# Editing a minibinder against dipeptidyl-peptidase 6

The target is dipeptidyl-peptidase 6 from Rhodobacterales.

Target sequence: MSDPRLTPIPALTTRSEPARITVPVADLCRSPGGPRDRQLLFGDSLTQLGPDTGGYTYVQAEKDGYCGHIRTDALGKAQVGTHWVIAPATHIYSDATFKSPEICSLSFGSRVTVTGTTENYAVTPEGFIPLKHLREKTQHFDDPAAVAALFLGTPYLWGGNSRWGIDCSGLVQAALLACGVPCPGDSDQQLILGDVAKPPYRRNDLLFWKGHVALVSDPETLIHANAHTMLTVHEPISEAILRIGKQGDGPVTAHRRLVPDAG

Starting binder sequence: MKIKKIIGVLIQIAPLKLVSPNIVKVSITVFIRVADDDDEDKSSLVIVKFEPINITKDEYDKLLELKIKLEDNV

Backbone model:
């Protein structure tokens, strides 16, 4: 049975034209104007699969293969990114000075094309971004939990992928993609990840429940974006397991280890 | 010596661009869950990422059909 989240629907696929996201955050919806399934960030590459229909275009994201409908006015000409935003958020400035008006804000994980530098700013076609907030696309983080921690305090948002709103699986994806690890978008798809593991817990383990995923930050603590607090928080693992069980969402259904044993 | 089994597959096929009216450049990444012989509870992940390839639109459509069959039959 095909999964329309990850397999293009043939009846909707009449073209194959690259594009990129040109707004800070864009919803990826299951139908034109319909419910949000995921979000894409500024500079994310995608393929336009269908024509503009009612202001929406059917697309497939390059980062994880996710399919859906996106506002056509969020799309721009395809462009290869050279750098990532590696601060929790940054600004595009109108000039190479912190006193100039900002044009917009970009989330961690946004992709930009640096065409030149000043002493403290990257030059991009859209404006000026503090150099310290960017990293070259080939230089990955090595610790998913450290990346996830950059999102502490970020509000929970169903289908969210940004500093302004993120969900449980979006947090895991942000962390793994920043470490150069391919990662599907949704928690049920993320069950493919890692080696099967069991306690004791280790940093960068994944814990799964029905409809939820969390990242272990140390042997007693996890980090997750969750609908109980509506925030991204650290939580004691034992307390999370008890609470989720009491709420009727069942036990941990899978425990995965992302980092191979030190050899 | 133990034979490995594939017990889960997720195939990402992304059409990157049209090279010509009938040729599309695609990227393919395969997530493979591998188990030792007779113990599926001890499985691990292997990720294979292929260099992008140019294929016809017909080949792309067939590749999507095969992706579905492969994912469904593991």

Every structure and every effect on binding described here comes from a computer model's assessment of the interface, not from measurement.

## Trial 1

Q: What happens on editing the binder's lysine 17 to valine, in a loop, and lysine 67 to arginine, in the helix?

A: Predicted binding is greatly reduced, so the starting design remains the current lead. Binder Lys17 originally rests against target Pro18, and binder Lys67 against target Thr7. The edited binder cannot be placed reliably, and neither edit can be blamed individually.

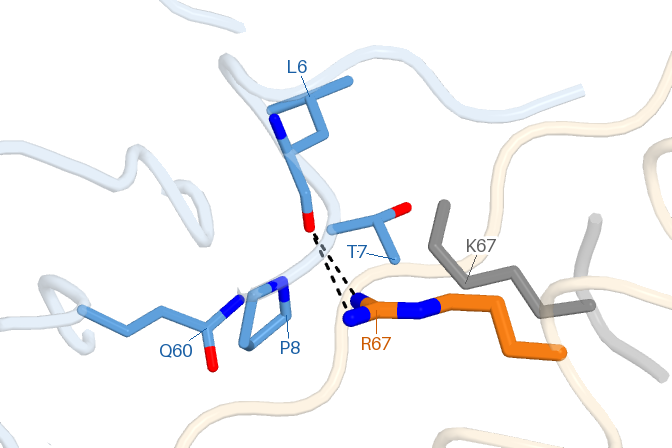
Binder lysine 67 to arginine, with the old side chain gray, the new one orange, and target Leu6, Thr7, Pro8 and Gln60 blue. The close-ups each come from a single predicted structure, whose polar contacts are dashed; the discussion ignores those that don't recur across predictions.

## Trial 2

Q: How does the binder respond to editing arginine 33 to alanine, in its second strand?

A: The edit is predicted to be strongly deleterious and is dropped. Binder Arg33 hydrogen-bonds to the backbone of target Ile192, Leu193 and Gly194 and lies against target Ile192 and Arg256. Alanine's side chain cannot donate such bonds, and no dependable binding arrangement emerges. The bonds probably outweigh any repulsion between the neighboring arginines.

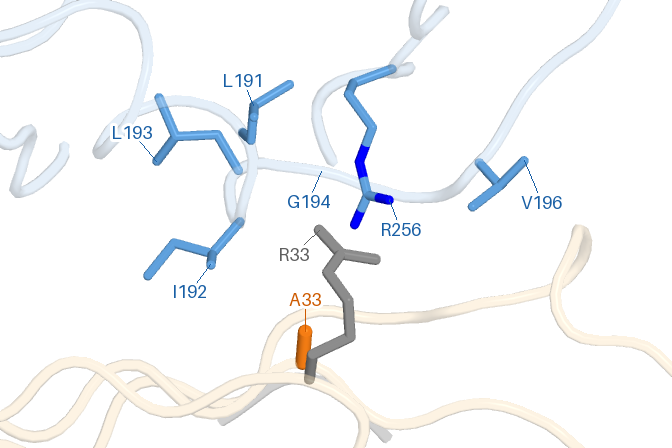
Binder arginine 33 to alanine, with target Ile192, Leu193, Gly194 and Arg256.

## Trial 3

Q: What about serine 44 to lysine, in the binder's third strand?

A: Predicted binding is reduced, and serine stays. Both residues touch target Asp195, but lysine forms no salt bridge despite its opposite charge. Elsewhere, binder Leu10 loses contact with target Ile192, and binder Lys17 with target Pro18, suggesting that the longer side chain shifts the fit.

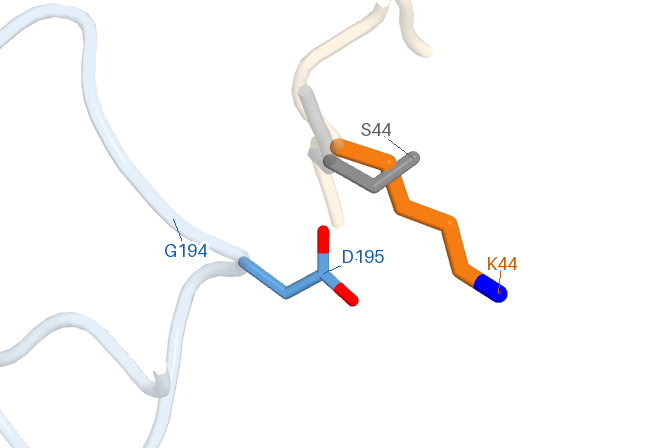
Binder serine 44 to lysine, with target Gly194 and Asp195.

## Trial 4

Q: What follows from editing proline 15 to tryptophan, in a binder loop?

A: This is predicted to be deleterious, so proline is retained. Binder Pro15 sits against target Thr47 and hydrogen-bonds to it through its own backbone. With tryptophan, the binder's placement is uncertain. The loop may need proline's rigidity, or may lack room for a bulky ring system.

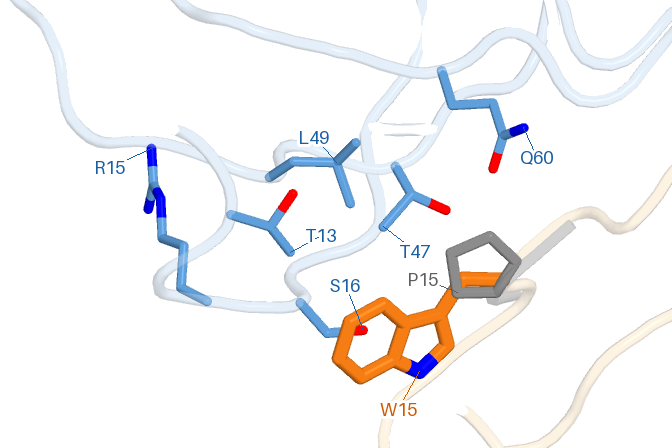
Binder proline 15 to tryptophan, with target Ser16, Thr47, Leu49 and Gln60.

## Trial 5

Q: What is the effect of phenylalanine 31 to valine, in the binder's second strand?

A: Predicted binding is sharply reduced, and the current lead stands. Binder Phe31 covers a hydrophobic patch formed by target Pro182, Pro184, Ile192 and Leu193. The valine variant yields no trustworthy complex, plausibly because its short side chain cannot span that surface.

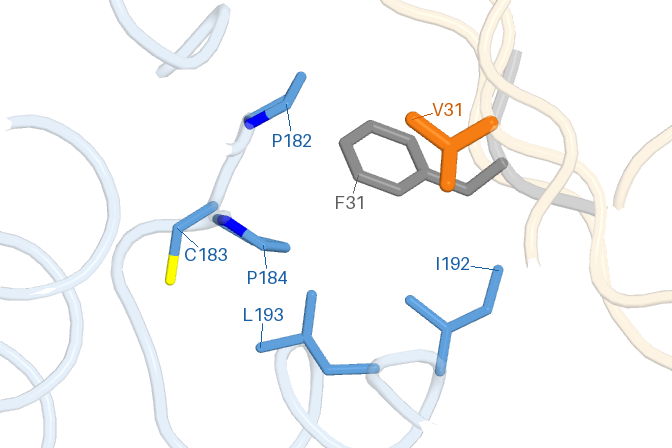
Binder phenylalanine 31 to valine, with target Pro182, Pro184, Ile192 and Leu193.

## Trial 6

Q: How does serine 43 to valine, in the loop before the binder's third strand, fare?

A: It is predicted to be highly deleterious and is discarded. Binder Ser43 shares a backbone-to-backbone hydrogen bond with target Val196, whereas the variant has no reliable placement. Valine has the same backbone groups, so the contact alone does not explain the loss. Its branched side chain may favor a different loop shape.

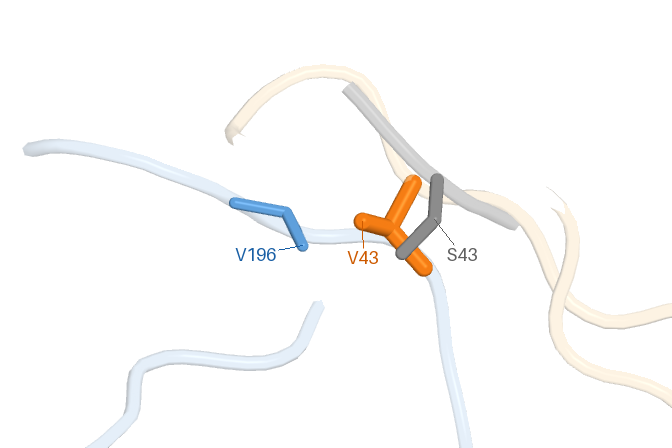
Binder serine 43 to valine, with target Val196.

## Trial 7

Q: What does editing lysine 67 to tyrosine do in the binder's helix?

A: Predicted binding is greatly reduced, so lysine remains. Binder Lys67 lies against target Thr7, and with tyrosine the model cannot settle on a complex. A rigid aromatic ring may suit this target loop less well than a flexible, charged chain.

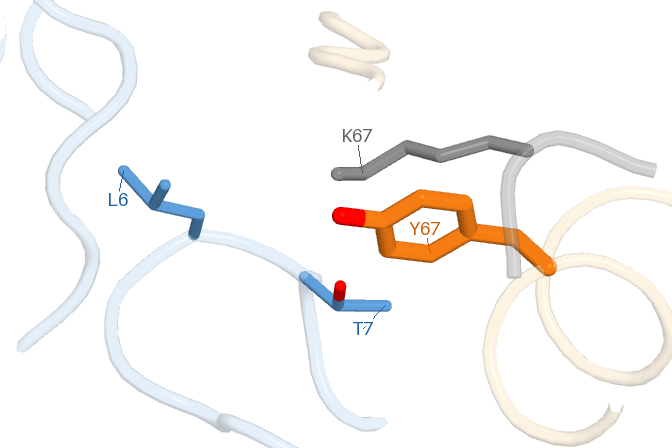
Binder lysine 67 to tyrosine, with target Leu6 and Thr7.

## Trial 8

Q: What if the binder's second strand takes both phenylalanine 31 to methionine and arginine 33 to lysine?

A: The pair is predicted to be strongly deleterious and is not kept. No convincing complex is found. Methionine lacks the flat ring that covers target Pro182 and Pro184, while lysine lacks the guanidinium group that bonds to the target backbone from Ile192 to Gly194. Preserving hydrophobicity and charge appears insufficient, though either edit could be responsible.

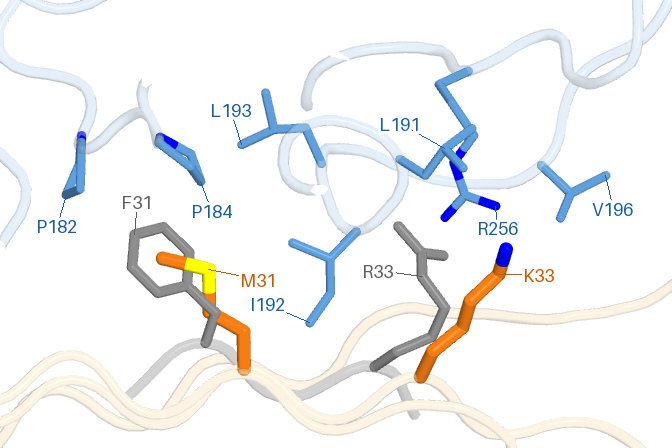
Binder phenylalanine 31 to methionine and arginine 33 to lysine, with target Pro182, Pro184, Ile192, Leu193 and Arg256.

## Trial 9

Q: What comes of alanine 14 to proline, in a binder loop, together with leucine 45 to alanine, in the third strand?

A: Predicted binding is greatly improved, and both edits enter the current lead. Binder Ala14 only grazes target Gln60, whereas proline settles against target Gln60 and Glu62. Binder Ala45 gives up leucine's contact with target Ile192 but still meets target Leu193 and Gly194 and keeps its backbone hydrogen bond to target Asp195. Binder Ile13 loses its backbone hydrogen bond to target Gln60.

Proline may stiffen the loop in a useful shape, and alanine may ease crowding, but their contributions cannot be separated.

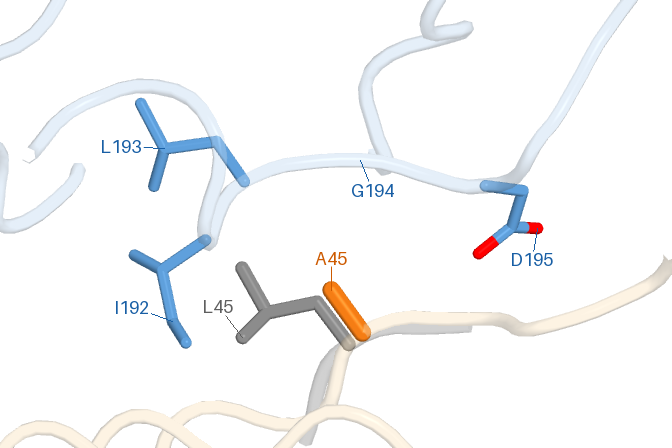
Binder leucine 45 to alanine, with target Ile192, Leu193, Gly194 and Asp195.

## Trial 10

Q: How does the binder respond to leucine 16 to histidine, in the loop after its first strand?

A: Predicted binding is reduced, and leucine stays. Binder Leu16 leans on target Glu62, while histidine loses that contact and only brushes target Thr47. Leucine may fit better against the nonpolar stem of the glutamate.

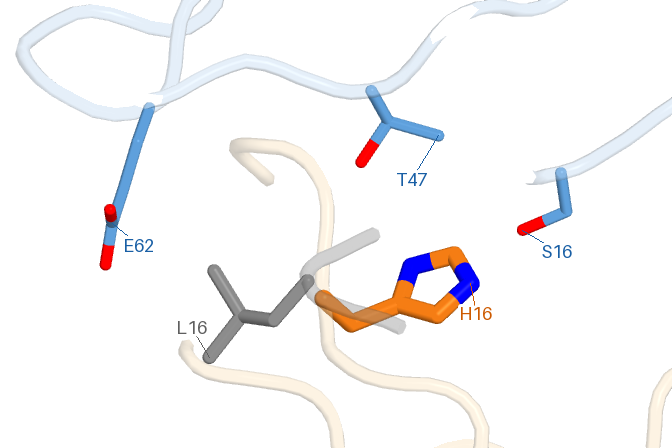
Binder leucine 16 to histidine, with target Ser16, Thr47 and Glu62.

## Trial 11

Q: What happens with lysine 17 to valine and serine 43 to arginine, both in binder loops?

A: Together they are predicted to be highly deleterious, and neither is adopted. In the current lead, these positions meet target Pro18 and Val196 respectively, but the variant's placement is too uncertain to read. The result echoes the sensitivity of binder Ser43 in trial 6, although binder Val17 could also contribute.

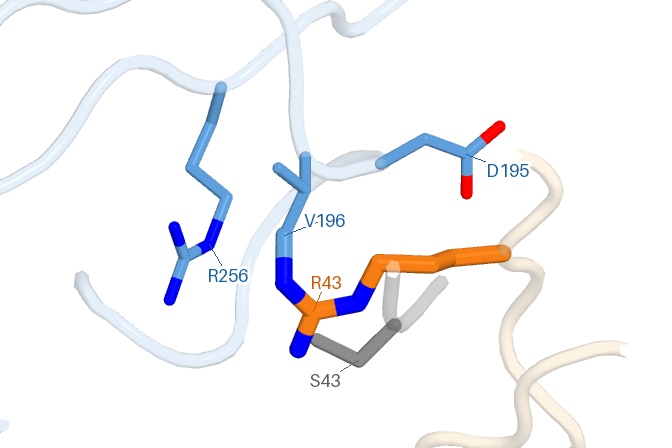
Binder serine 43 to arginine, with target Asp195, Val196 and Arg256.

## Trial 12

Q: What is the effect of lysine 17 to glycine, in the loop after the binder's first strand?

A: The edit is predicted to be beneficial and joins the current lead. Lysine's contact with target Pro18 gives way to glancing touches on target Ser16, Pro18 and Thr47, while binder Pro14 gains contact with target Gly65. Glycine's backbone freedom may help the rest of the loop seat itself.

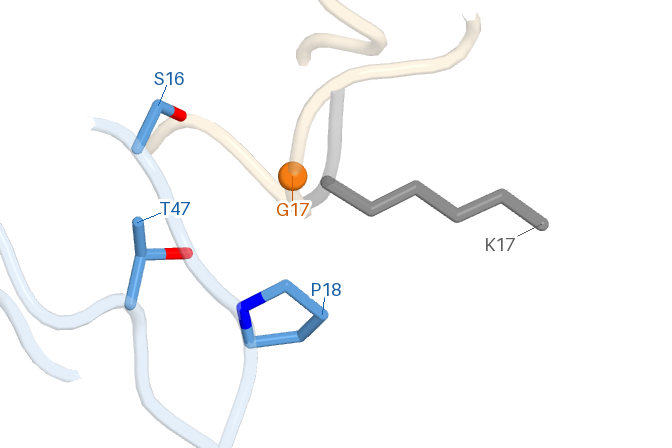
Binder lysine 17 to glycine, with target Ser16, Pro18 and Thr47.

## Trial 13

Q: What about glutamine 12 to phenylalanine, in the binder's first strand, with isoleucine 68 to glutamate, in its helix?

A: Predicted binding is essentially unchanged, so the current lead stands. Binder Phe12 loses glutamine's hydrogen bond to the backbone of target Asp64, but still touches that residue and also reaches target Leu6, Cys183 and Pro184. Binder Glu68 stays against target Ser2, leaves target Thr7, and hydrogen-bonds to the backbone of target Met1 and Ser2. Binder Pro14 loses target Gly65. The gains and losses may cancel.

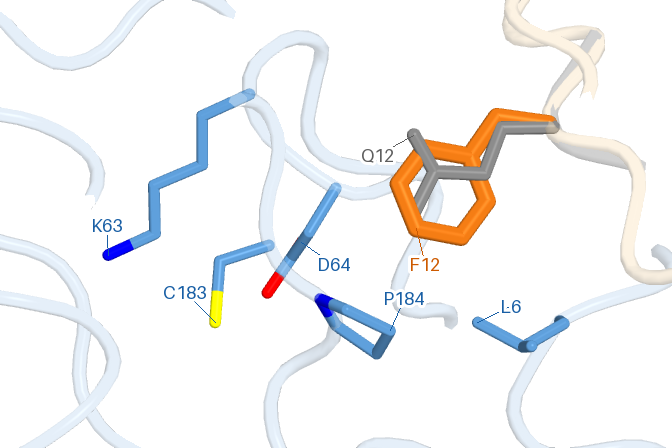
Binder glutamine 12 to phenylalanine, with target Leu6, Asp64, Cys183 and Pro184.

## Trial 14

Q: What does the binder's glutamine 12 to phenylalanine edit do alone?

A: It is predicted to be neutral and is not carried forward. The ring again trades the hydrogen bond to target Asp64 for wider nonpolar contact, and binder Pro14 again parts from target Gly65. Comparison with trial 13 suggests that binder Glu68 also makes little difference, at least alongside this edit.

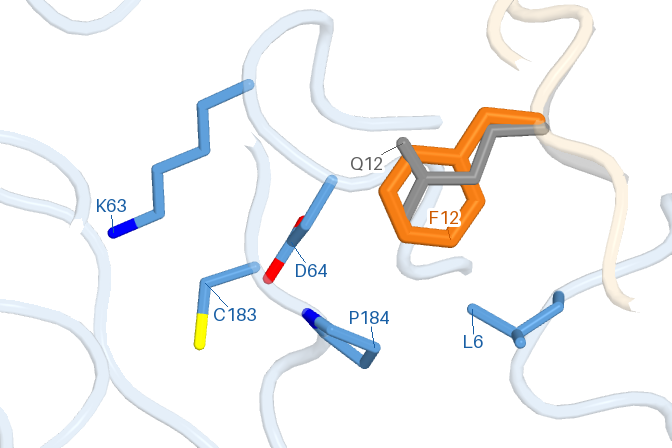
Binder glutamine 12 to phenylalanine, with target Leu6, Lys63, Asp64, Cys183 and Pro184.

## Trial 15

Q: How do proline 14 to methionine, in a binder loop, and lysine 67 to tyrosine, in the helix, fare together?

A: Predicted binding is sharply reduced, and both are dropped. Binder Met14 touches target Gln60, Glu62 and Gly65 just as proline does, while binder Tyr67 retains only faint contact with target Thr7. Trial 7 makes tyrosine a likely contributor, but losing proline's rigidity may matter too.

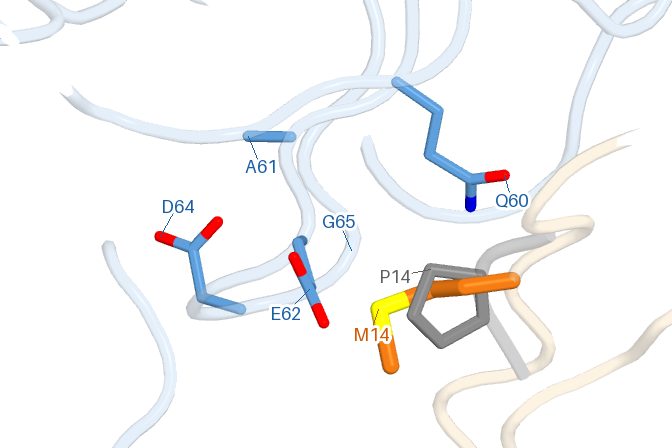
Binder proline 14 to methionine, with target Gln60, Glu62 and Gly65.

## Trial 16

Q: What follows from leucine 18 to glutamine, in a binder loop, and aspartate 58 to glutamate, in the helix?

A: The pair is predicted to be neutral, leaving the current lead in place. Either residue at binder position 18 touches target Ser16 and shares a backbone-to-backbone hydrogen bond with it, which may explain the tolerance. Binder position 58 makes no consistent target contact before or after.

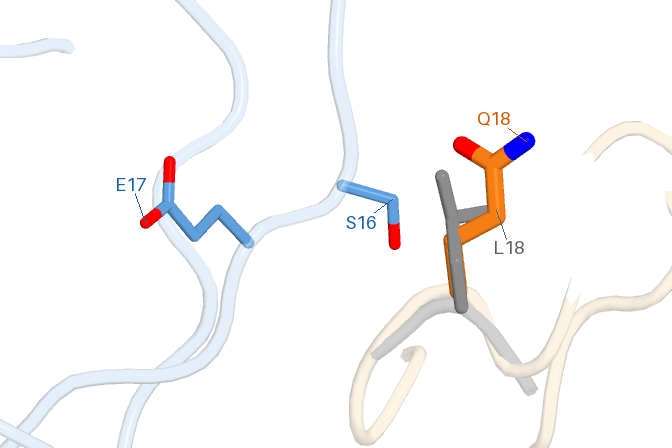
Binder leucine 18 to glutamine, with target Ser16 and Glu17.

## Trial 17

Q: What if glutamine 12 to phenylalanine, in the binder's first strand, accompanies aspartate 41 to glutamate, in a loop?

A: Predicted binding is about unchanged, and neither edit is kept. Binder Phe12 again exchanges the hydrogen bond to target Asp64 for contact with target Leu6, Cys183 and Pro184. Either acidic residue at binder position 41 only skims target Val196, so the extra length seems to offer little.

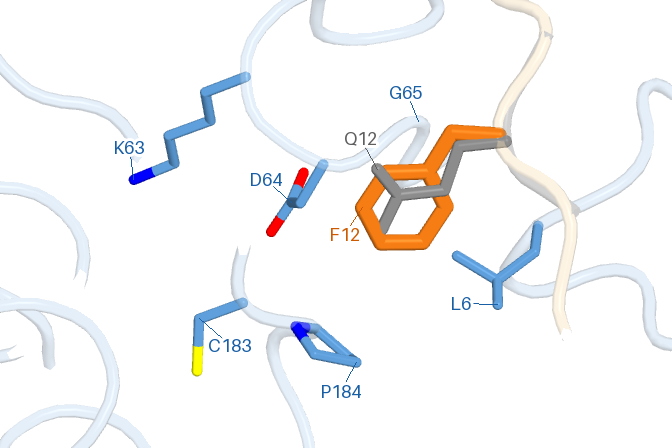
Binder glutamine 12 to phenylalanine, with target Leu6, Asp64, Gly65, Cys183 and Pro184.

## What this target wants from a binder

The best design comes from trial 12 and carries alanine 14 to proline, lysine 17 to glycine and leucine 45 to alanine. Its predicted binding is greatly improved over the start, and its interface is modelled with confidence.

Final binder sequence: MKIKKIIGVLIQIPPLGLVSPNIVKVSITVFIRVADDDDEDKSSAVIVKFEPINITKDEYDKLLELKIKLEDNV

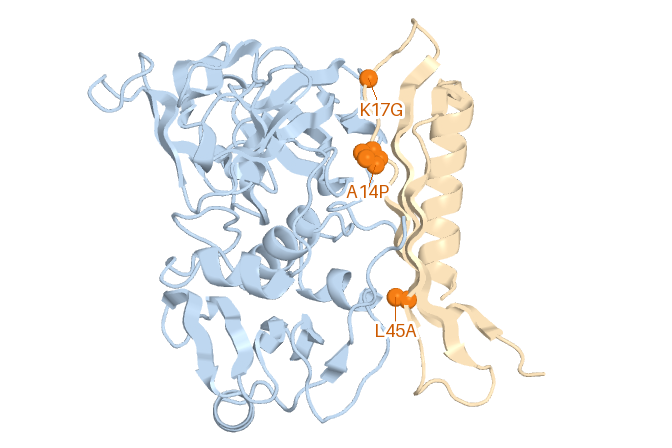
The final complex, with the target pale blue, the binder pale orange, and side chains that differ from the start as orange spheres.

The predictions favor anchors on the binder's second strand: an aromatic Phe31 over target Pro182, Pro184, Ile192 and Leu193, and Arg33 donating hydrogen bonds to the adjacent target backbone. Binder Leu10, Thr29 and Ile47 line the same patch but are untested. Beside target Leu193 to Val196, small residues are favored, namely binder Ser43, Ser44 and Ala45.

In the loop after the binder's first strand, the preferred combination is rigid Pro14 and Pro15, nonpolar Leu16 and flexible Gly17, although the gain from Pro14 cannot be separated from that of Ala45. On the helix, the flexible binder Lys67 is favored against target Thr7.

The predictions argue against shrinking binder Phe31 or Arg33, enlarging Ser43 or Ser44, and placing aromatic rings at binder positions 15, 16 or 67. Binder positions 12, 18, 41, 58 and 68 tolerate the edits tried without gaining from them, and position 12 shows that touching more of the target need not improve predicted binding.